# Side-chain swaps in a minibinder against adenosylmethionine decarboxylase

An isoleucine on a target helix, contacted by both helices of a 68-residue minibinder, lay at the centre of the modelled site on adenosylmethionine decarboxylase from Bacteroidota. All structures and binding outcomes described here were computed, not measured.

Target sequence: MNEKYTPGKHLLMTLQVEEVSLLTNIEPFLDFTKKQINIHNLQIVGISTHSFEGGGFTAAICLMESHICIHTWPEFGQLTLDVYLCNYLKDNSEKVLLLGSVFKSYFNATVMNETVVNR

Starting binder: NNMRRLMIRITKALIDALIDLLDEVNEEEEKYEEEGDKEGAAEAKALADLIRELAITLFMILLWLENQ

A model of the two together, with the target as the first chain:
């Protein structure tokens, strides 16, 4: 029985994306992300989204004890993405990094900045 | 090369199929839970966990193929 809370990893990325439609079309992103959440046996407790008149979008996907957040900037061909998975009852560190790679693949992205913070 | 592209296409199709199957198994698990069938729910959960492990393995393969 593990009763100790362990620090979680918080992945923070800025990605450069050539295909602008990936930065303006929120529904494919949401569909993909829900599939990944399902595959990784994570649970969504809430989703907040907004699509901007300039074409970009933002989403905050609240997970049981975690979150995934995105902001897209089509005018710069860039997005920022946050992936945080709490290590409440199990070690999710590898899952955070895998999800980061999954999103890099989805966007076919070049990494401009990447930071991993232990919380 | 063309073989790498074919393998990527096949891997994506397999992942999609596993996701569809996972959705069906999760629905069956919920139904067993509502009916109070603990054995059925446990079997469905075990199958869902297996499907998740397979999908994650295939996704790691996909990432490897895309970085060749």
């Amino acid at each position: 029985m593990n009763e100790k809370y362990t620090p979680g990893k918080h992945l923070l990325m800025t990605l450069q994306v050539e295909e602008v439609s990936l930065l303006t079309n929120i529904e494919p992103f949401l569909d993909f992300t829900k599939k990944q959440i399902n595959i990784h046996n994570l649970q969504i407790v809430g989703i907040s989204t907004h699509s901007f008149e300039g074409g970009g979008f933002t989403a905050a996907i609240c997970l049981m004890e975690s979150h995934i957040c995105i902001h897209t900037w089509p005018e710069f061909g860039q997005l920022t993405l946050d992936v945080y998975l709490c290590n409440y009852l199990k070690d999710n560190s590898e899952k955070v990094l895998l999800l980061g790679s999954v999103f890099k693949s989805y966007f076919n992205a070049t990494v401009m900045n990447e930071t991993v913070v232990n919380r | 090369n063309n073989m790498r592209r074919l393998m990527i296409r096949i891997t994506k199709a397999l992942i999609d199929a596993l996701i569809d199957l996972l959705d069906e198994v999760n629905e069956e698990e919920e139904k067993y839970e509502e009916e109070g069938d603990k054995e059925g729910a446990a079997e469905a959960k075990a199958l869902a966990d297996l499907i998740r492990e397979l999908a994650i393995t295939l996704f790691m393969i996909l990432l490897w193929l895309e970085n060749q």

On binder helix 1, I19 rested against target K35 and I39, while L22 touched target N38 and both D23 and N26 hydrogen-bonded to it. On helix 2, R52 hydrogen-bonded to target N41 and the N38 backbone, and joined A55 and I56 around target I39. Further along, binder F59 met target F32, Q36 and V102, and binder M60, L63 and E66 met target L98, S101 and S105, respectively. Each trial applied its swaps to the best binder so far, called the incumbent.

Trial 1. I56V+L63F+E66D reduced predicted binding. These helix 2 swaps shortened the side chains facing target I39 and S105 and put an aromatic ring opposite S101. The variant could not be placed reliably on the target, and the loss could not be assigned to one swap.

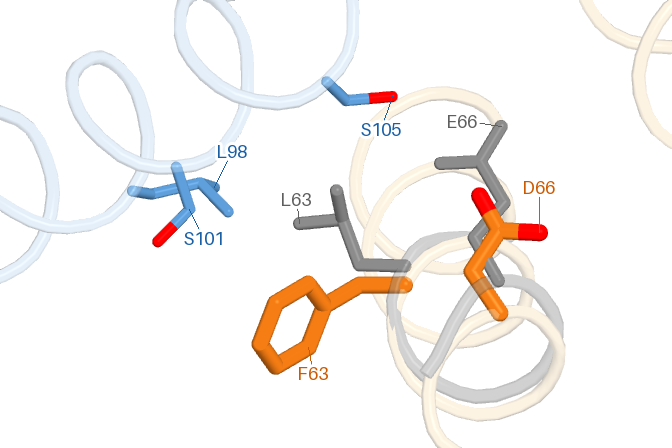
L63F+E66D overlaid on the incumbent's pose near target L98, S101 and S105, with old side chains gray, new ones orange and target residues blue. The close-ups each come from a single predicted structure, whose polar contacts are dashed; the text follows the consensus of the predictions, so the two can differ.

Trial 2. I19W+R52H gave a much poorer predicted binder. Both original residues had touched target I39, and R52 had also bonded to N38 and N41. No dependable binding geometry emerged. Tryptophan may have been too bulky, histidine too short, or both.

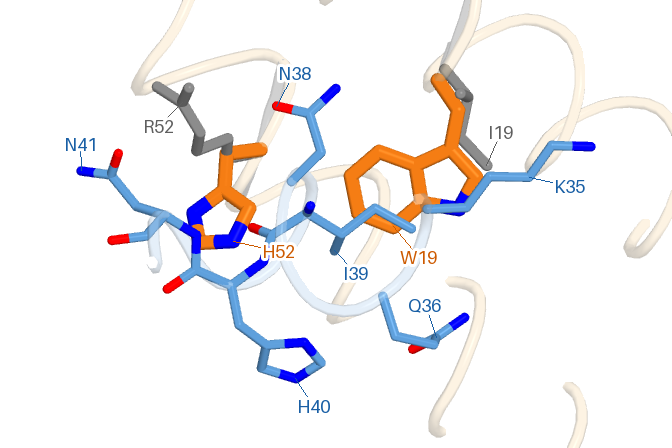
I19W+R52H superimposed on the incumbent's pose beside target K35, N38, I39 and N41.

Trial 3. L22T+I56F was predicted to be strongly deleterious. A smaller, polar residue replaced the leucine against target N38, and a large ring replaced the isoleucine against I39. Lost packing or crowding was plausible, but the modelled complex was too uncertain to distinguish them.

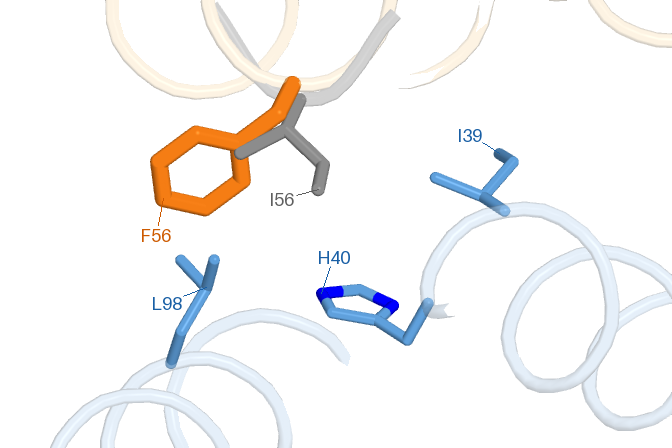
I56F overlaid on the incumbent's pose, with target I39, H40 and L98.

Trial 4. With R52Q, predicted binding was sharply reduced. Arginine had lain across target I39 while bonding to N41 and the N38 backbone, and the variant found no convincing placement. Glutamine can also donate hydrogen bonds, so its shorter reach or lack of charge probably mattered.

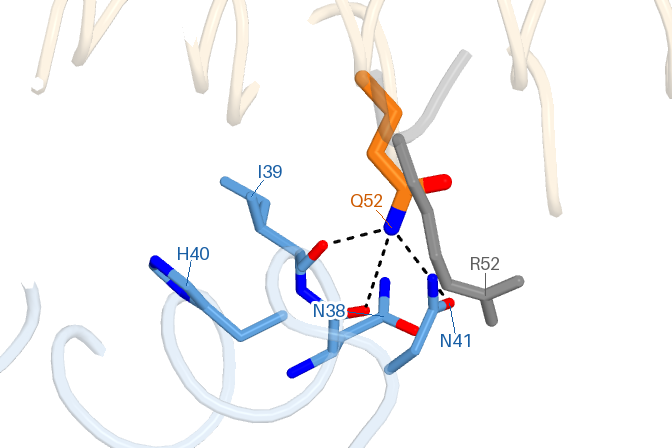
R52Q beside target N38, I39, H40 and N41.

Trial 5. D49Y+L63N produced a far poorer predicted binder. On helix 2, D49 had only grazed target N41, whereas L63 had rested on S101. Tyrosine adds bulk and asparagine is a weak helix former, but without a trustworthy model of the complex the cause remained open.

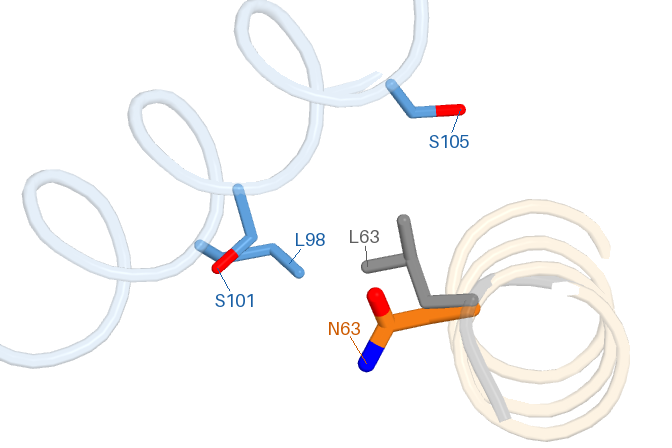
L63N superimposed on the incumbent's pose near target L98, S101 and S105.

Trial 6. F59Q greatly improved predicted binding, and the variant became the incumbent. Phenylalanine had packed against target F32, Q36 and V102, whereas glutamine hydrogen-bonded to Q36 and H40. Satisfying these polar side chains apparently outweighed the loss of both the ring's packing and the bond from binder R52 to target N41.

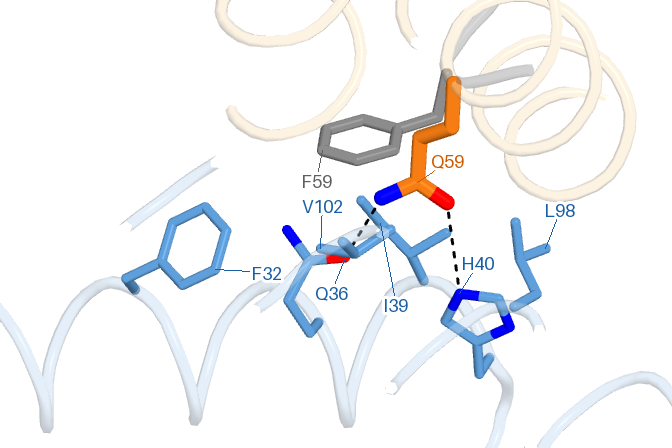
F59Q among target F32, Q36, H40 and V102.

Trial 7. R52K was predicted to be deleterious. In the incumbent, arginine bonded to both the backbone and side chain of target N38. Lysine stayed against I39 but bonded to N41 instead, and binder L22 and D23 also lost contact with N38. The loosened hold on that asparagine was the likely cost.

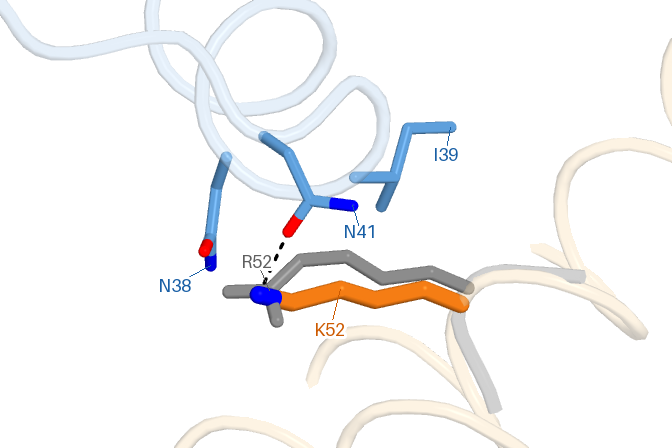
R52K with target N38, I39 and N41.

Trial 8. I19W markedly reduced predicted binding. Isoleucine on helix 1 had fitted against target K35 and I39, and the variant had no well-defined position on the target. Separated here from the R52H of trial 2, tryptophan was damaging by itself, perhaps because its rigid double ring did not fit.

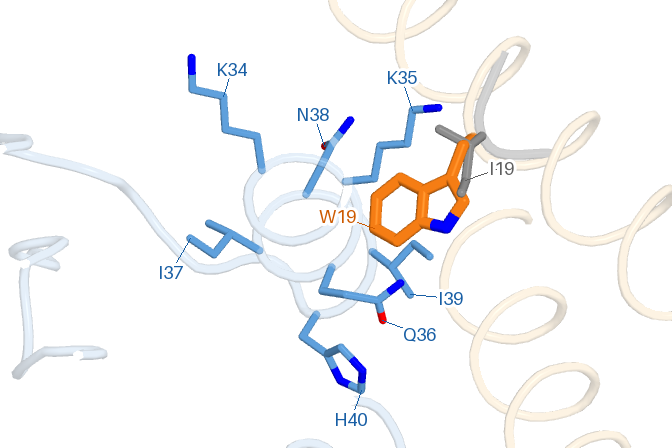
I19W overlaid on the incumbent's pose along target residues K34 to H40.

Trial 9. I56V left predicted binding essentially unchanged and was not retained. Isoleucine had touched target I39 and H40. Valine, one carbon smaller, kept only H40, while binder L22 gained contact with I39 and may have compensated. This tolerance hinted that the other swaps caused the loss in trial 1, although the background differed.

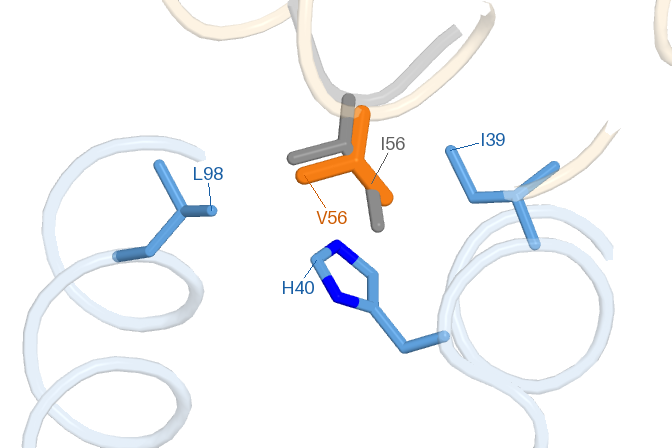
I56V next to target I39, H40 and L98.

Trial 10. D16E+R52K+E66K yielded a poorer predicted binder. Position 16 made no lasting target contact in either form, and position 66 bonded to target S105 despite its reversed charge. K52 again bonded to target N41 in place of N38, binder L22 and D23 released N38, and I56 lost I39. The resemblance to trial 7 pointed to R52K.

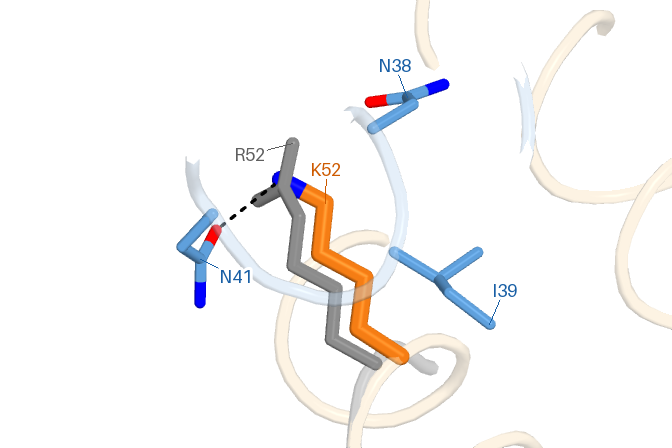
R52K facing target N38, I39 and N41.

Trial 11. A55I+L63A was predicted to be beneficial, and both swaps were carried forward. I55 offered target I39 more hydrophobic surface than alanine had, while A63 gave up leucine's packing against S101 and V102 and only skimmed the target. Binder D23 exchanged its bond to target N38 for a salt bridge with K35, and Q59 gained contact with L98. Binder L22 and R52 lost their packing against N38 and N41, respectively. Better burial of I39 was a plausible explanation, but neither swap was tested alone.

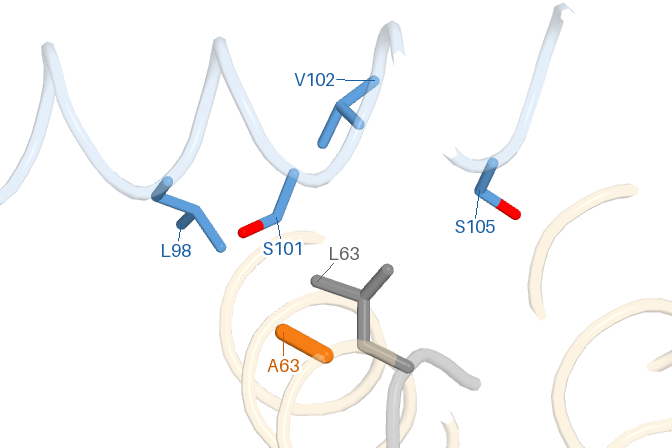
L63A opposite target L98, S101, V102 and S105.

Trial 12. Predicted binding was reduced by R52M+L62V+E66K. Methionine preserved contact with target I39 but could not replace arginine's hydrogen bonds to N38. Position 62 still only brushed target S105, and K66 kept the bond to it. Binder K12 and L22 gained packing, while I19 lost target I39 and Q59 lost L98. The missing N38 bonds seemed the likeliest cause.

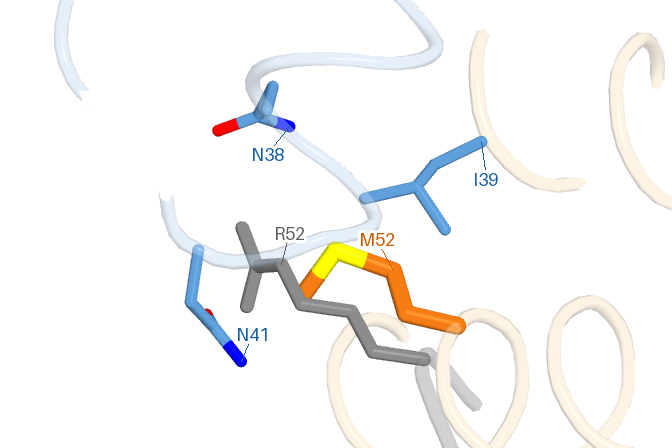
R52M near target N38, I39 and N41.

Trial 13. I55K made a much poorer predicted binder. The swap put a charged group where isoleucine had lain against target I39, and no reliable complex was obtained. Since alanine and isoleucine had both been accommodated, this position appeared to need a nonpolar side chain.

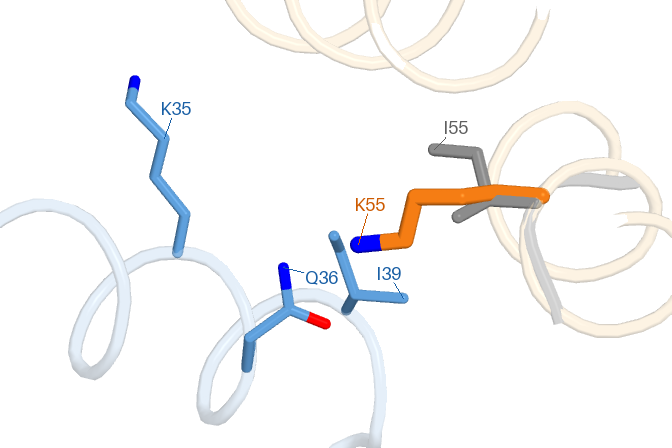
I55K superimposed on the incumbent's pose beside target K35, Q36 and I39.

Trial 14. R52H+A63Y+E66Q was predicted to be highly deleterious. H52 touched target N38 and I39 without arginine's hydrogen bonds, Y63 settled against S101, and Q66 lost the bond to S105. Binder L22 also replaced I19 against target I39. Losing hydrogen bonds at both ends of the interface may have explained the result, although the swaps were not separated.

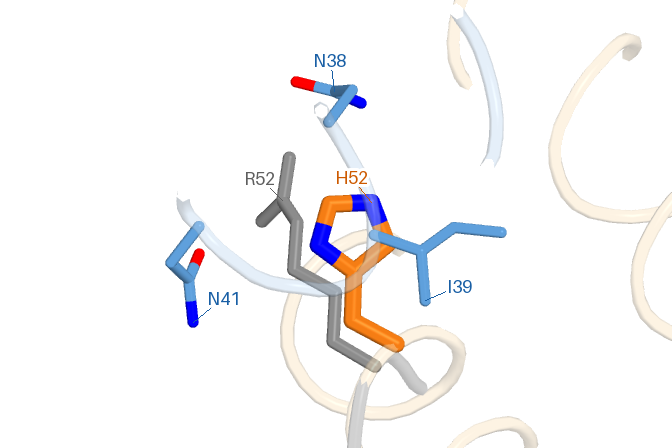
R52H alongside target N38, I39 and N41.

Trial 15. D23W+N26Q+R52K gave a better predicted binder, which became the incumbent. W23 gave up the salt bridge to target K35 and made no persistent contact. The longer Q26 hydrogen-bonded to target N38, which N26 had by then only grazed. K52 lacked arginine's bond to the N38 side chain but bonded to its backbone and to N41, while lying against N38 and I39. In contrast to trials 7 and 10, lysine thus left N38 engaged, possibly because of the accompanying helix 1 swaps. No single swap could be credited.

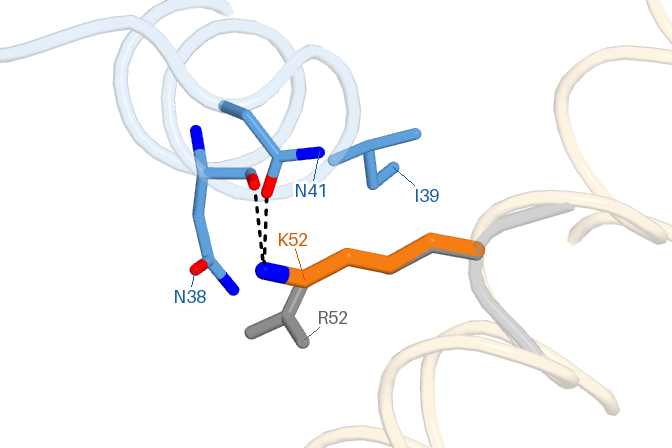
R52K shown with target N38, I39 and N41.

Trial 16. I19M+M60L+W64Y was predicted to be neutral, and the incumbent stood. M19 kept the contact with target I39 and added K35, L60 met L98 as methionine had, and position 64 remained without a steady partner. Positions 19 and 60 seemed to accept hydrophobic side chains of similar size.

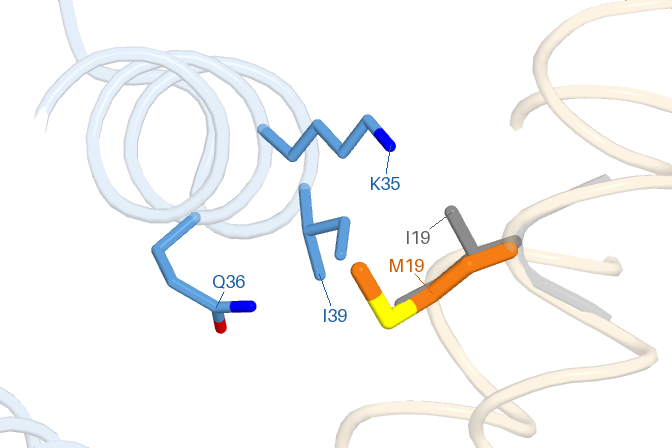
I19M beside target K35, Q36 and I39.

Trial 17. With Q59F, predicted binding was greatly reduced. Phenylalanine touched target Q36 and preserved the packing against L98 and V102, but glutamine's hydrogen bonds to Q36 and H40 disappeared. This reversal of trial 6 supported the inference that packing alone served the position poorly.

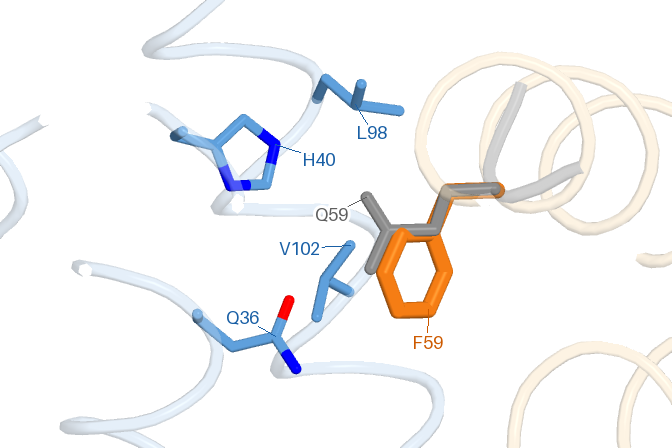
Q59F among target Q36, H40, L98 and V102.

Trial 18. K12L+I56W+L62F resulted in a far poorer predicted binder. Position 12 stayed at the fringe of target S105. W56 kept contact with H40 but traded packing against I39 for a bond to its backbone. F62 lay more fully against S105, which lost its bond to binder E66. The larger rings may have disturbed the fit of helix 2 despite making new contacts.

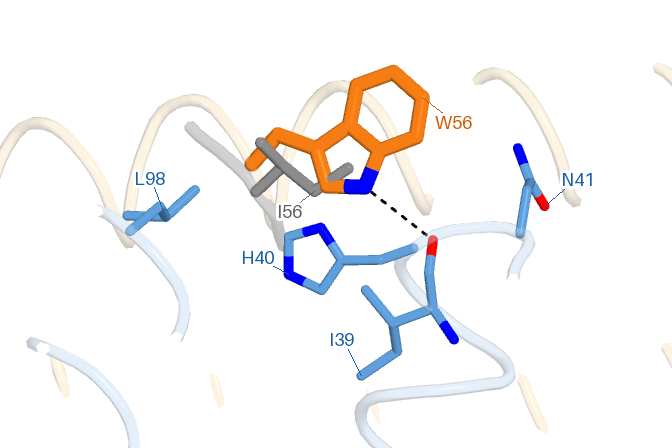
I56W near target I39, H40, N41 and L98.

Trial 19. After Q59E, predicted binding was about unchanged, and glutamine was kept. Glutamate reproduced the hydrogen bonds to target Q36 and H40 and the packing against L98 and V102. Shape and the ability to accept hydrogen bonds therefore seemed more important here than charge.

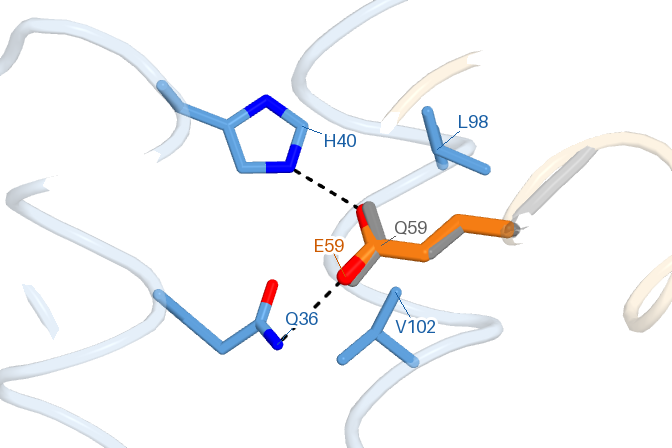
Q59E with target Q36, H40, L98 and V102.

The best design overall was that of trial 15, which differed from the start by D23W+N26Q+R52K+A55I+F59Q+L63A. It was a far better predicted binder than the starting design, and its interface was modelled with confidence.

Final binder: NNMRRLMIRITKALIDALIDLLWEVQEEEEKYEEEGDKEGAAEAKALADLIKELIITLQMILAWLENQ

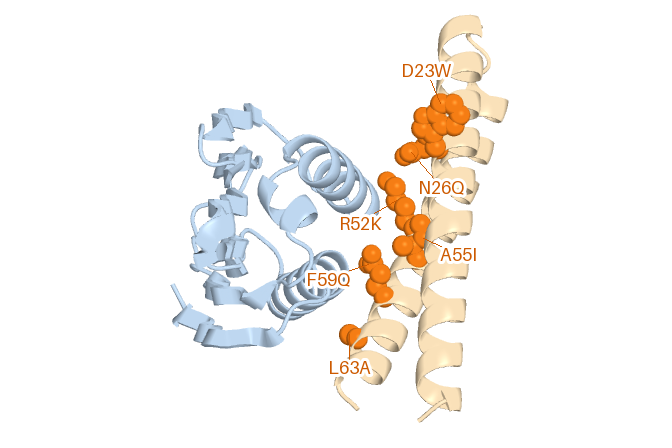
The final complex, with the target pale blue, the binder pale orange and side chains that differ from the start as orange spheres.

Taken together, the predictions favored nonpolar cover for target I39, flanked by hydrogen bonds. Binder positions 19, 55 and 56 supplied the cover. Isoleucine served at each, with methionine tolerated at 19 and valine at 56. The clearest preference was for glutamine or glutamate at 59, bonding to target Q36 and H40. Position 52 favored a long, positively charged donor that reached the target N38 backbone: arginine, or lysine when accompanied by W23 and Q26, the latter also bonding to N38. Methionine or leucine at 60 covered target L98, alanine sufficed at 63 alongside I55, and glutamate at 66 bonded to target S105.

The predictions disfavored tryptophan at 19, lysine at 55, phenylalanine at 59, and glutamine or a lone swap to lysine at 52. Histidine or methionine at 52 and aromatic rings at 56 or 63 also appeared only in poorer predicted binders, but always with other swaps, so the case against them was less certain.